Side-chain replacements in a nanobody directed at a glyoxalase

The chemical problem at this site is to grip a largely polar surface, where hydrogen bonds must compete with water. The target is a glyoxalase from Candidatus Roizmanbacteria, possibly one domain of it, and the site comprises a helix and the following loop. All structures and binding effects described here are computed, not measured.

Target: MNLNAVGIASGNITKTLEFYKLLGFEFGKPMGDHYESSVTSSFAKLMIDSKDVVKEIIGEDPKPGNHSSFAIQYDSPKEVNDIALKIQQAGFTIFKEPWDAFLGTTLRRCSRPRDGYKVDLYADLEKTP

Starting nanobody: QVQLVESGGGLVQAGGSLRLSCAASGSISSFNSMGWYRQAPGKERELVAAISSGGSTYYADSVKGRFTISRDNAKNTVYLQMNSLKPEDTAVYYCNFATDSYNGEDYVVEQYWGKGTPVTVSS

Backbone model:
Amino acid sequence: MNLNAVGIASGNITKTLEFYKLLGFEFGKPMGDHYESSVTSSFAKLMIDSKDVVKEIIGEDPKPGNHSSFAIQYDSPKEVNDIALKIQQAGFTIFKEPWDAFLGTTLRRCSRPRDGYKVDLYADLEKTP
Amino acid sequence: QVQLVESGGGLVQAGGSLRLSCAASGSISSFNSMGWYRQAPGKERELVAAISSGGSTYYADSVKGRFTISRDNAKNTVYLQMNSLKPEDTAVYYCNFATDSYNGEDYVVEQYWGKGTPVTVSS
Repeated sequence: MNLNAVGIASGNITKTLEFYKLLGFEFGKPMGDHYESSVTSSFAKLMIDSKDVVKEIIGEDPKPGNHSSFAIQYDSPKEVNDIALKIQQAGFTIFKEPWDAFLGTTLRRCSRPRDGYKVDLYADLEKTP
Repeated sequence: QVQLVESGGGLVQAGGSLRLSCAASGSISSFNSMGWYRQAPGKERELVAAISSGGSTYYADSVKGRFTISRDNAKNTVYLQMNSLKPEDTAVYYCNFATDSYNGEDYVVEQYWGKGTPVTVSS
């Protein structure tokens, strides 16, 4: 058994794609208002659907949650900070997380708020070679 | 109301240096990040450098080692020191300041753009 995909309902496909592309995802050719990430460095894919597509599946207008999250591991604290700064500069939210000092990791939490997920960007602190 | 004013652009010989400044006026006293973008004729605007409120910096590969971004929080001003300029650096340079606001439910990012300052690097 494996986690195969995470689904995201989007009210603005262009902005949702921009956000996840900055996080390092690539997307294939769309199938209408359905987008899937290429699985190049991850075993799970992102599925991004318009709110209308999701409404057909669940029978009601999707609403963003306030606590759902997942995490992406990066190779270094420098990479996490670079991505966070690009996210912030592109007009997306970077949260100030109390977890920055937790367990010797660099952690940043970001979101496109209306997508309903917070995404944790993390890397282990640099190890002396 | 926030207004951004760039200065320091102009004509310079290849190998030369320029220092760009961008100052924010208005009621906002802090910004989460400040950045410099450039747009050459017929090309898309690209992020050149950015700096966070904590001083972390990002540089595009094409300028790394030649450009230095800095900020003066007391003046709400960002600087771009551009050294070893090349003809490929010719563009209109824009500053961008970003801040958060909380609307009672979620964080909203506000972005402010300058009008641009042209930089021409002659060979």

Numbering is sequential along each chain and follows no antibody scheme. Initially, the binder's CDR2 lies against the helix, CDR1 and framework Tyr37 meet its end, and CDR3 covers the loop. Each candidate is made from, and compared with, the current lead, beginning with this design.

(1) S33A+S52T+S56P underperforms in silico by a wide margin, yielding no reliable pose. Binder Ser33 hydrogen-bonds to target Gln89, which an alanine side chain cannot do, while CDR2's Ser52 and Ser56 only graze the helix. The missing hydroxyl or a proline-stiffened loop could each be responsible.

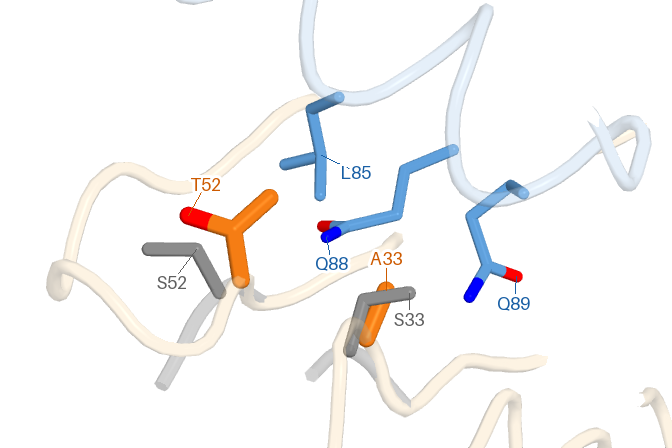
S33A and S52T, laid onto the earlier pose near target Leu85, Gln88 and Gln89, with old side chains gray, new ones orange and target residues blue. Only one of the repeated predictions is pictured each time, with dashes for its possible hydrogen bonds; some don't hold up in repeat predictions, and the text doesn't count them.

(2) With S52Y+Y107N, computed binding goes down sharply and the complex becomes uncertain. A bulky ring replaces binder Ser52 beside target Leu85, and CDR3 loses the ring that rests on target Phe95. Crowding and lost aromatic packing are both plausible causes.

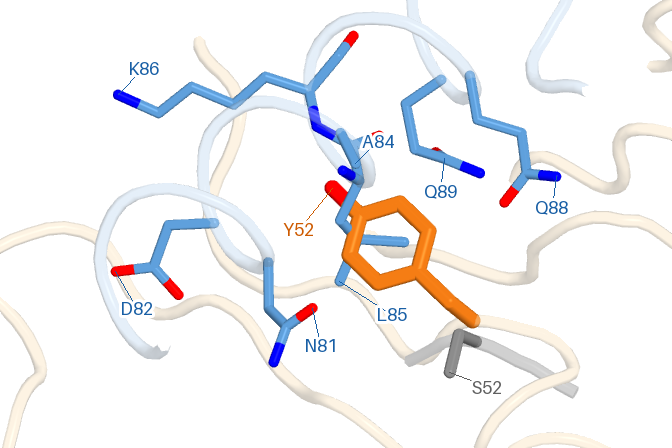
S52Y, laid onto the earlier pose near target Leu85, Gln88 and Gln89.

(3) I51S is far less likely to bind, by the model, which cannot place it confidently. Binder Ile51 hardly reaches target Leu85, so the contacts do not explain this. The position usually faces a nanobody's core, and serine may leave CDR2 poorly supported.

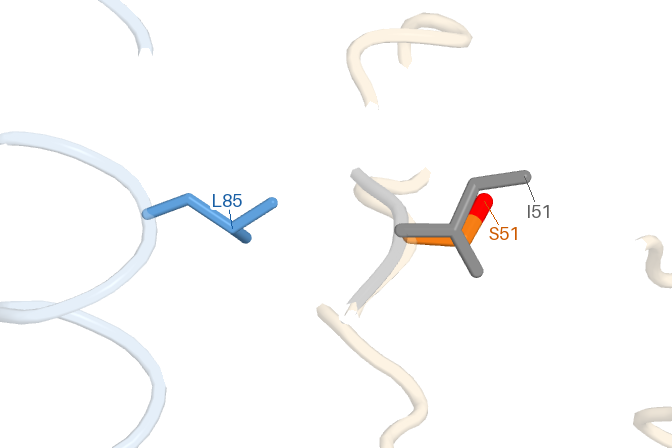
I51S beside target Leu85.

(4) A50G+S52P+A98S heavily underperforms in silico, with no dependable pose. Glycine removes the methyl that binder Ala50 sets against target Leu85 and Gln89, proline constrains CDR2, and serine adds polarity in CDR3 near target Gln88 and Gln89. Their effects cannot be separated.

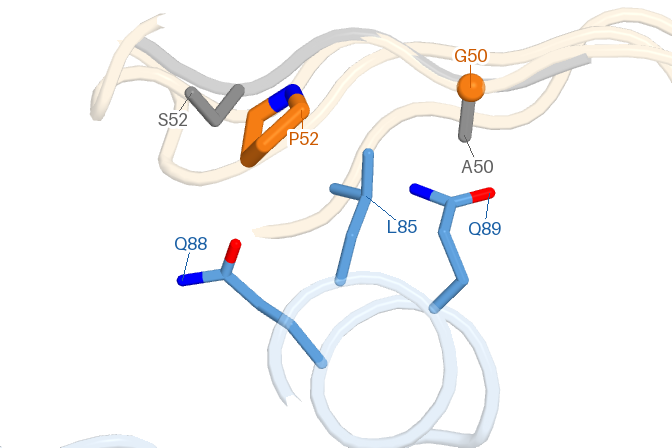
A50G and S52P, laid onto the earlier pose near target Leu85, Gln88 and Gln89.

(5) Computed binding goes up with G104S+D106G+V109A, and this CDR3 variant becomes the current lead. Binder Val109 lies against target Gly91 and Phe92, whereas Ala109 meets Gly91 and Gln88. Binder position 106 shifts its light contact from target Pro113 to Thr93 and Phe95, and position 104 makes no lasting contact before or after. The binder's Gly35 backbone gains a hydrogen bond to target Gln89. Smaller side chains may permit a closer fit, though no replacement is tested alone.

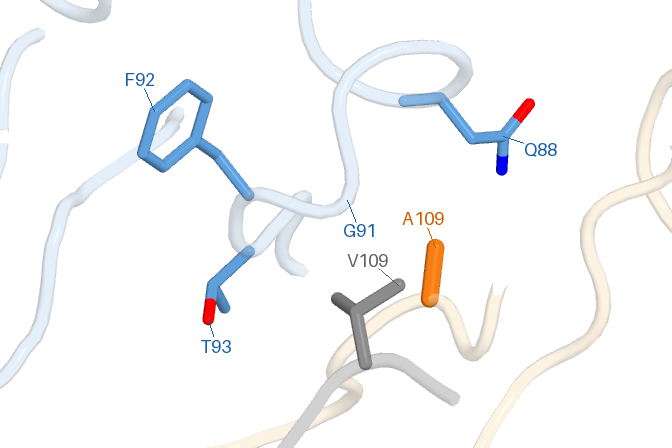
V109A with target Gln88, Gly91, Phe92 and Thr93.

(6) N32A+S33T+Y58E is much less likely to bind, by the model, and has no convincing pose. In the lead, binder Asn32 brushes target Gln88 and Lys96, Ser33 hydrogen-bonds to target Gln89, and Tyr58 lies on target Asp82 and Lys86, hydrogen-bonding to the lysine. Glutamate sacrifices that ring and may be repelled by Asp82, although the CDR1 changes could also matter.

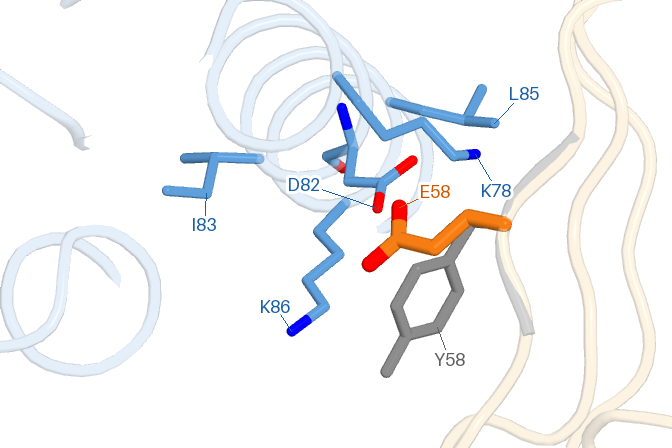
Y58E, laid onto the earlier pose near target Asp82, Leu85 and Lys86.

(7) For G35N+A109D, computed binding goes down steeply, leaving no credible complex. Asparagine adds bulk where the binder's Gly35 backbone bonds to target Gln89. Aspartate puts a charge where binder Ala109 meets target Gln88 and Gly91, neither of which can neutralize it. Either could be costly.

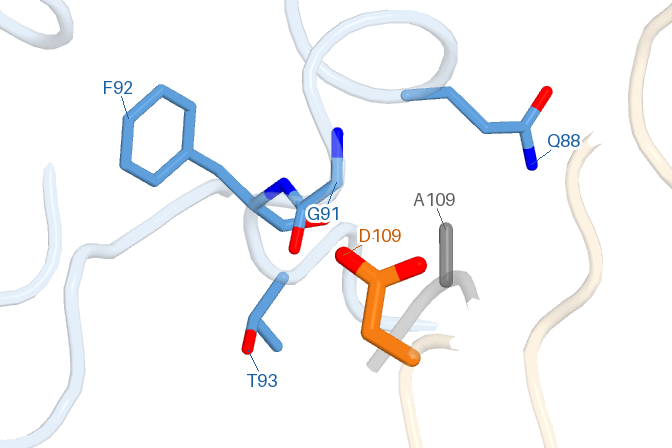
A109D, laid onto the earlier pose near target Gln88, Gly91 and Phe92.

(8) N32H+G35A+A109L also underperforms in silico severely, and its placement is unresolved. Each replacement enlarges a binder residue: position 32 near target Gln88 and Lys96, position 35 at Gln89, and position 109 against Gln88 and Gly91. Space around the helix end may be limited.

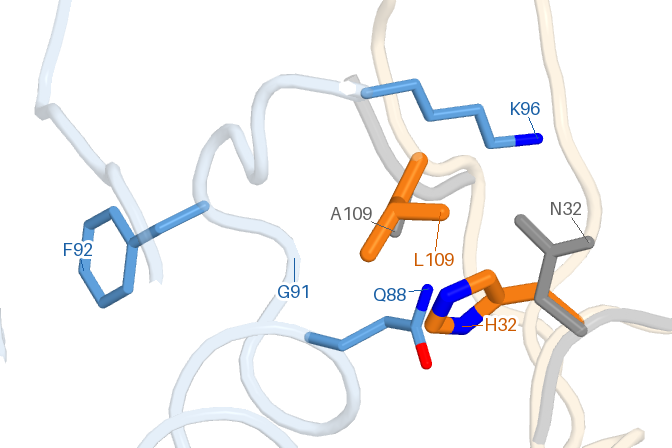
A109L and N32H, laid onto the earlier pose near target Gln88, Gly91 and Lys96.

(9) S56R+Y58H+D100Y makes the nanobody far less likely to bind, by the model, and no firm pose emerges. Binder Asp100 forms a salt bridge with target Lys96 that tyrosine cannot keep. Histidine alters binder Tyr58's fit against target Asp82 and Lys86, and arginine brings a long cation near target Leu85. No single cause is isolated.

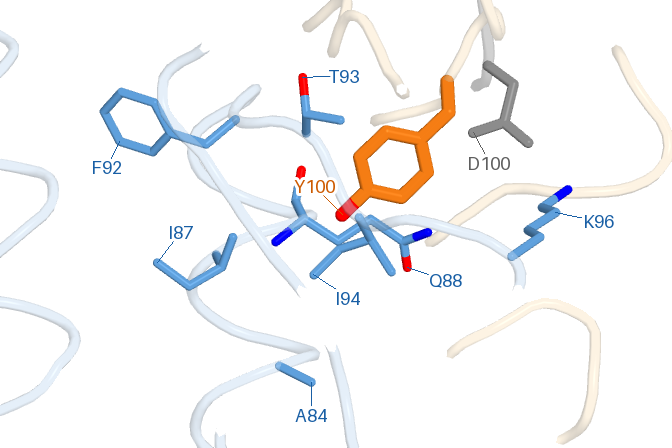
D100Y, laid onto the earlier pose near target Gln88, Thr93, Ile94 and Lys96.

(10) F31N outperforms the current lead in silico and replaces it. In CDR1, Phe31 has no persistent target contact, but Asn31 hydrogen-bonds to target Gln88 through backbone and side chain, and also to the target's Ile94 backbone. Gln88 gains bonds from the binder's Ser33 backbone and Asp100, plus packing from Ala98. Some contacts disappear: binder Gly35 with target Gln89, Ala50 with Leu85, and Ala109 with Gly91. An amide, which both donates and accepts hydrogen bonds, appears to suit this polar junction better than a phenyl ring.

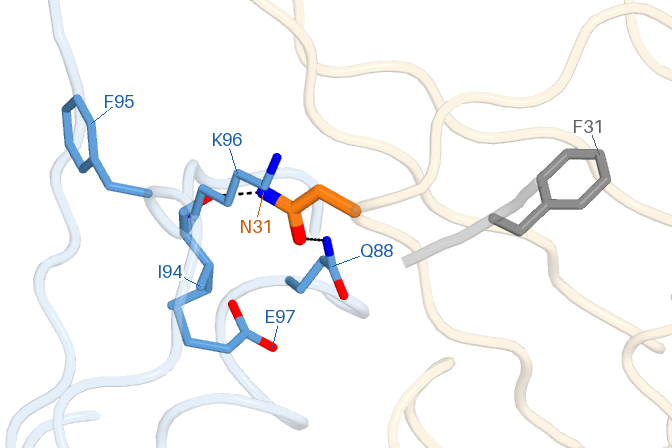
F31N, with the old binder laid onto the new pose, near target Gln88, Ile94 and Phe95.

(11) Computed binding goes down with Y107F+Q111H. Binder Phe107 retains tyrosine's contact with target Phe95 but not with Thr93. Binder Gln111 bonds to the target's Gln89 backbone and lies on Gly91, whereas His111 bonds to the Gln88 backbone and lies on Gln89. The binder also loses Asn31's side-chain bond to target Gln88, Ser33's backbone bond to Gln89, and Tyr37's packing on Gln89. This wider disturbance may explain the decline.

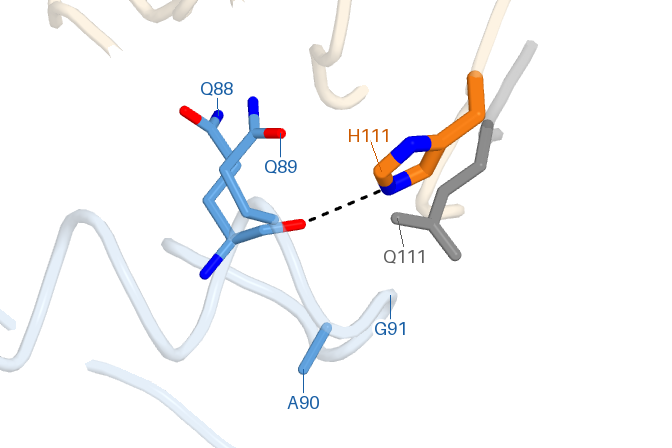
Q111H with target Gln88, Gln89, Ala90 and Gly91.

(12) T57V+Q111T performs about level with the current lead in silico and is not kept. Binder Thr57 only skims the helix, while Val57 makes a backbone hydrogen bond to target Lys78. The shorter binder Thr111 gives up the bond to the target's Gln89 backbone. Binder Tyr37 loses its bond there too, and Tyr107 leaves target Thr93. Gains and losses may cancel, or these contacts may matter little.

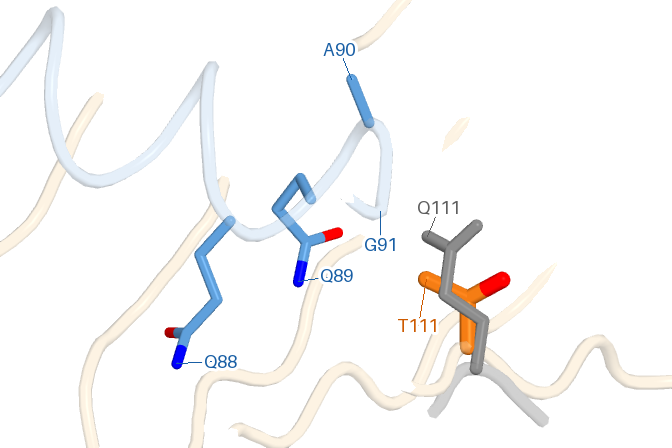
Q111T with target Gln88, Gln89, Ala90 and Gly91.

(13) S52H is less likely to bind, by the model. Binder Ser52 grazes target Leu85, and histidine adds only a faint contact with target Gln88, so the contacts explain little. Together with the threonine, tyrosine and proline candidates, it suggests that this CDR2 position prefers small, flexible serine.

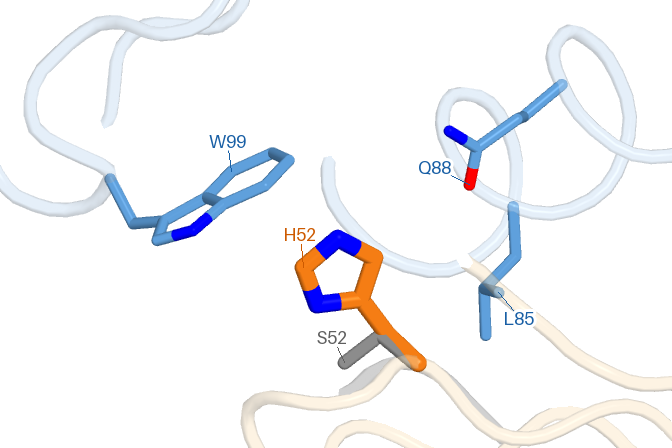
S52H with target Leu85, Gln88 and Trp99.

(14) G35Y sends computed binding far down, with no trustworthy pose. Binder Gly35 now touches target Gln89 only lightly, so its value probably lies in the room it leaves. That fits the asparagine and alanine candidates too, although only tyrosine is tested alone.

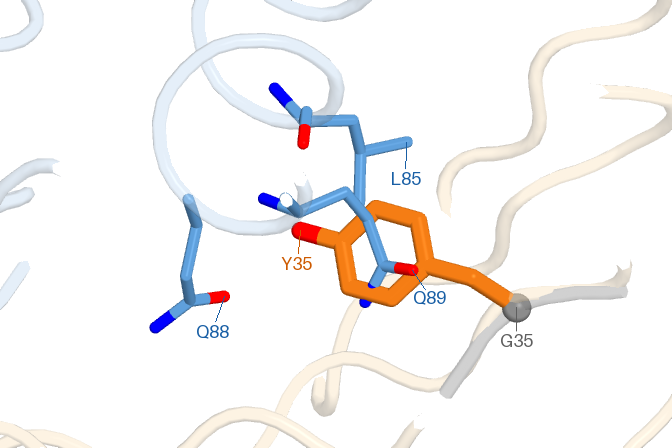
G35Y, laid onto the earlier pose near target Leu85, Gln88 and Gln89.

(15) N96S+T99A outperforms in silico and becomes the current lead. In CDR3, Ser96 keeps asparagine's hydrogen bond to target Gln89, and Ala99, like threonine, just brushes target Gln88. Binder Tyr37 loses its bond to the Gln89 side chain. The contacts do not account for the gain, though smaller residues may ease crowding.

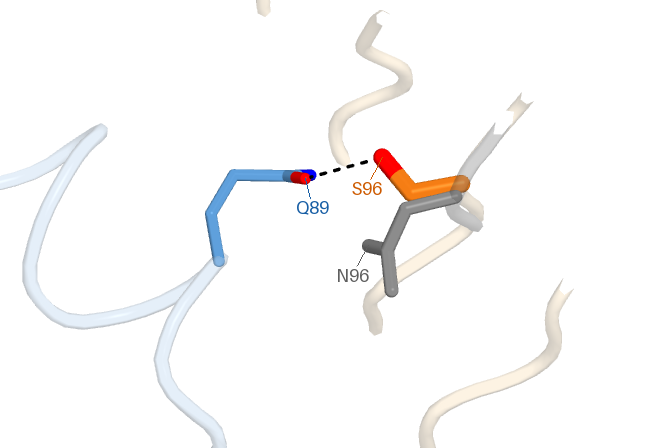
N96S beside target Gln89.

(16) Computed binding is essentially unchanged by G54N+S56T, so the current lead stays. Binder position 54 has no stable target contact as either residue. Binder Thr56 rests on target Asn81, which serine only grazes, but this peripheral CDR2 contact brings no evident benefit.

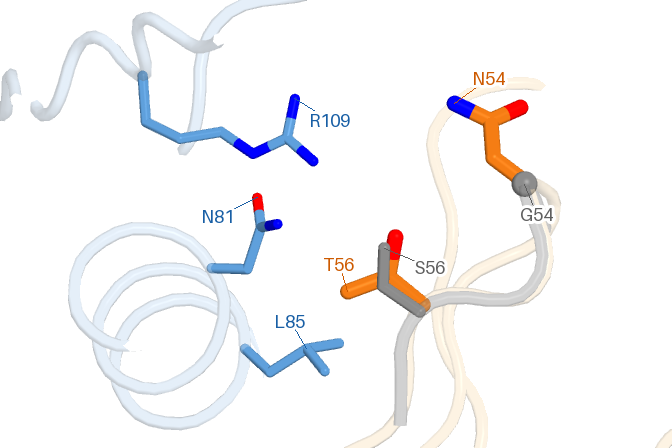
S56T and G54N with target Asn81, Leu85 and Arg109.

The best design overall is candidate 15, carrying F31N+N96S+T99A+G104S+D106G+V109A. It far outperforms the starting nanobody in silico, and its predicted interface is moderately confident.

Final nanobody: QVQLVESGGGLVQAGGSLRLSCAASGSISSNNSMGWYRQAPGKERELVAAISSGGSTYYADSVKGRFTISRDNAKNTVYLQMNSLKPEDTAVYYCSFAADSYNSEGYVAEQYWGKGTPVTVSS

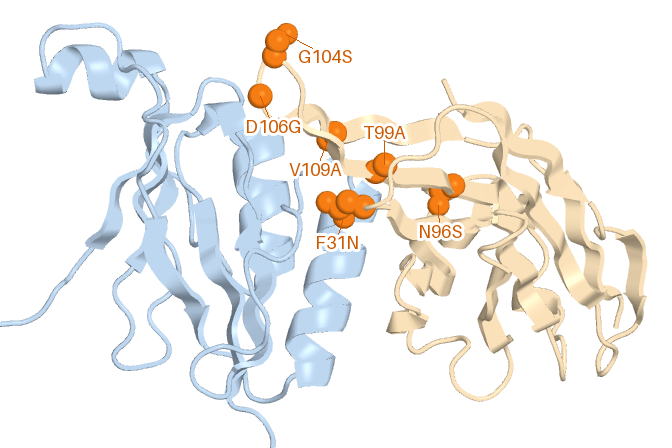
The whole final complex, with the target pale blue, the binder pale orange and side chains that differ from the start as orange spheres.

The predictions favor a binder that surrounds target Gln88 and Gln89 with compact hydrogen-bonding groups. Binder Asn31 and Asp100 engage Gln88 and the target's Ile94 backbone, Ser33 engages both glutamines, and Ser96, Tyr37 and Gln111 bond to Gln89. Aromatic rings flank this center, with binder Tyr58 on target Asp82, Leu85 and Lys86, and Tyr107 on Thr93 and Phe95. Small residues are favored at binder positions 35, 50, 52, 98 and 109, though evidence for 50, 98 and 109 comes only from combined replacements. The clearest things to avoid are rings at binder positions 35 and 52, phenylalanine in place of Asn31, and serine in place of Ile51. Less certainly, the predictions also disfavor CDR2 prolines, charge at binder position 109, and removal of either flanking tyrosine.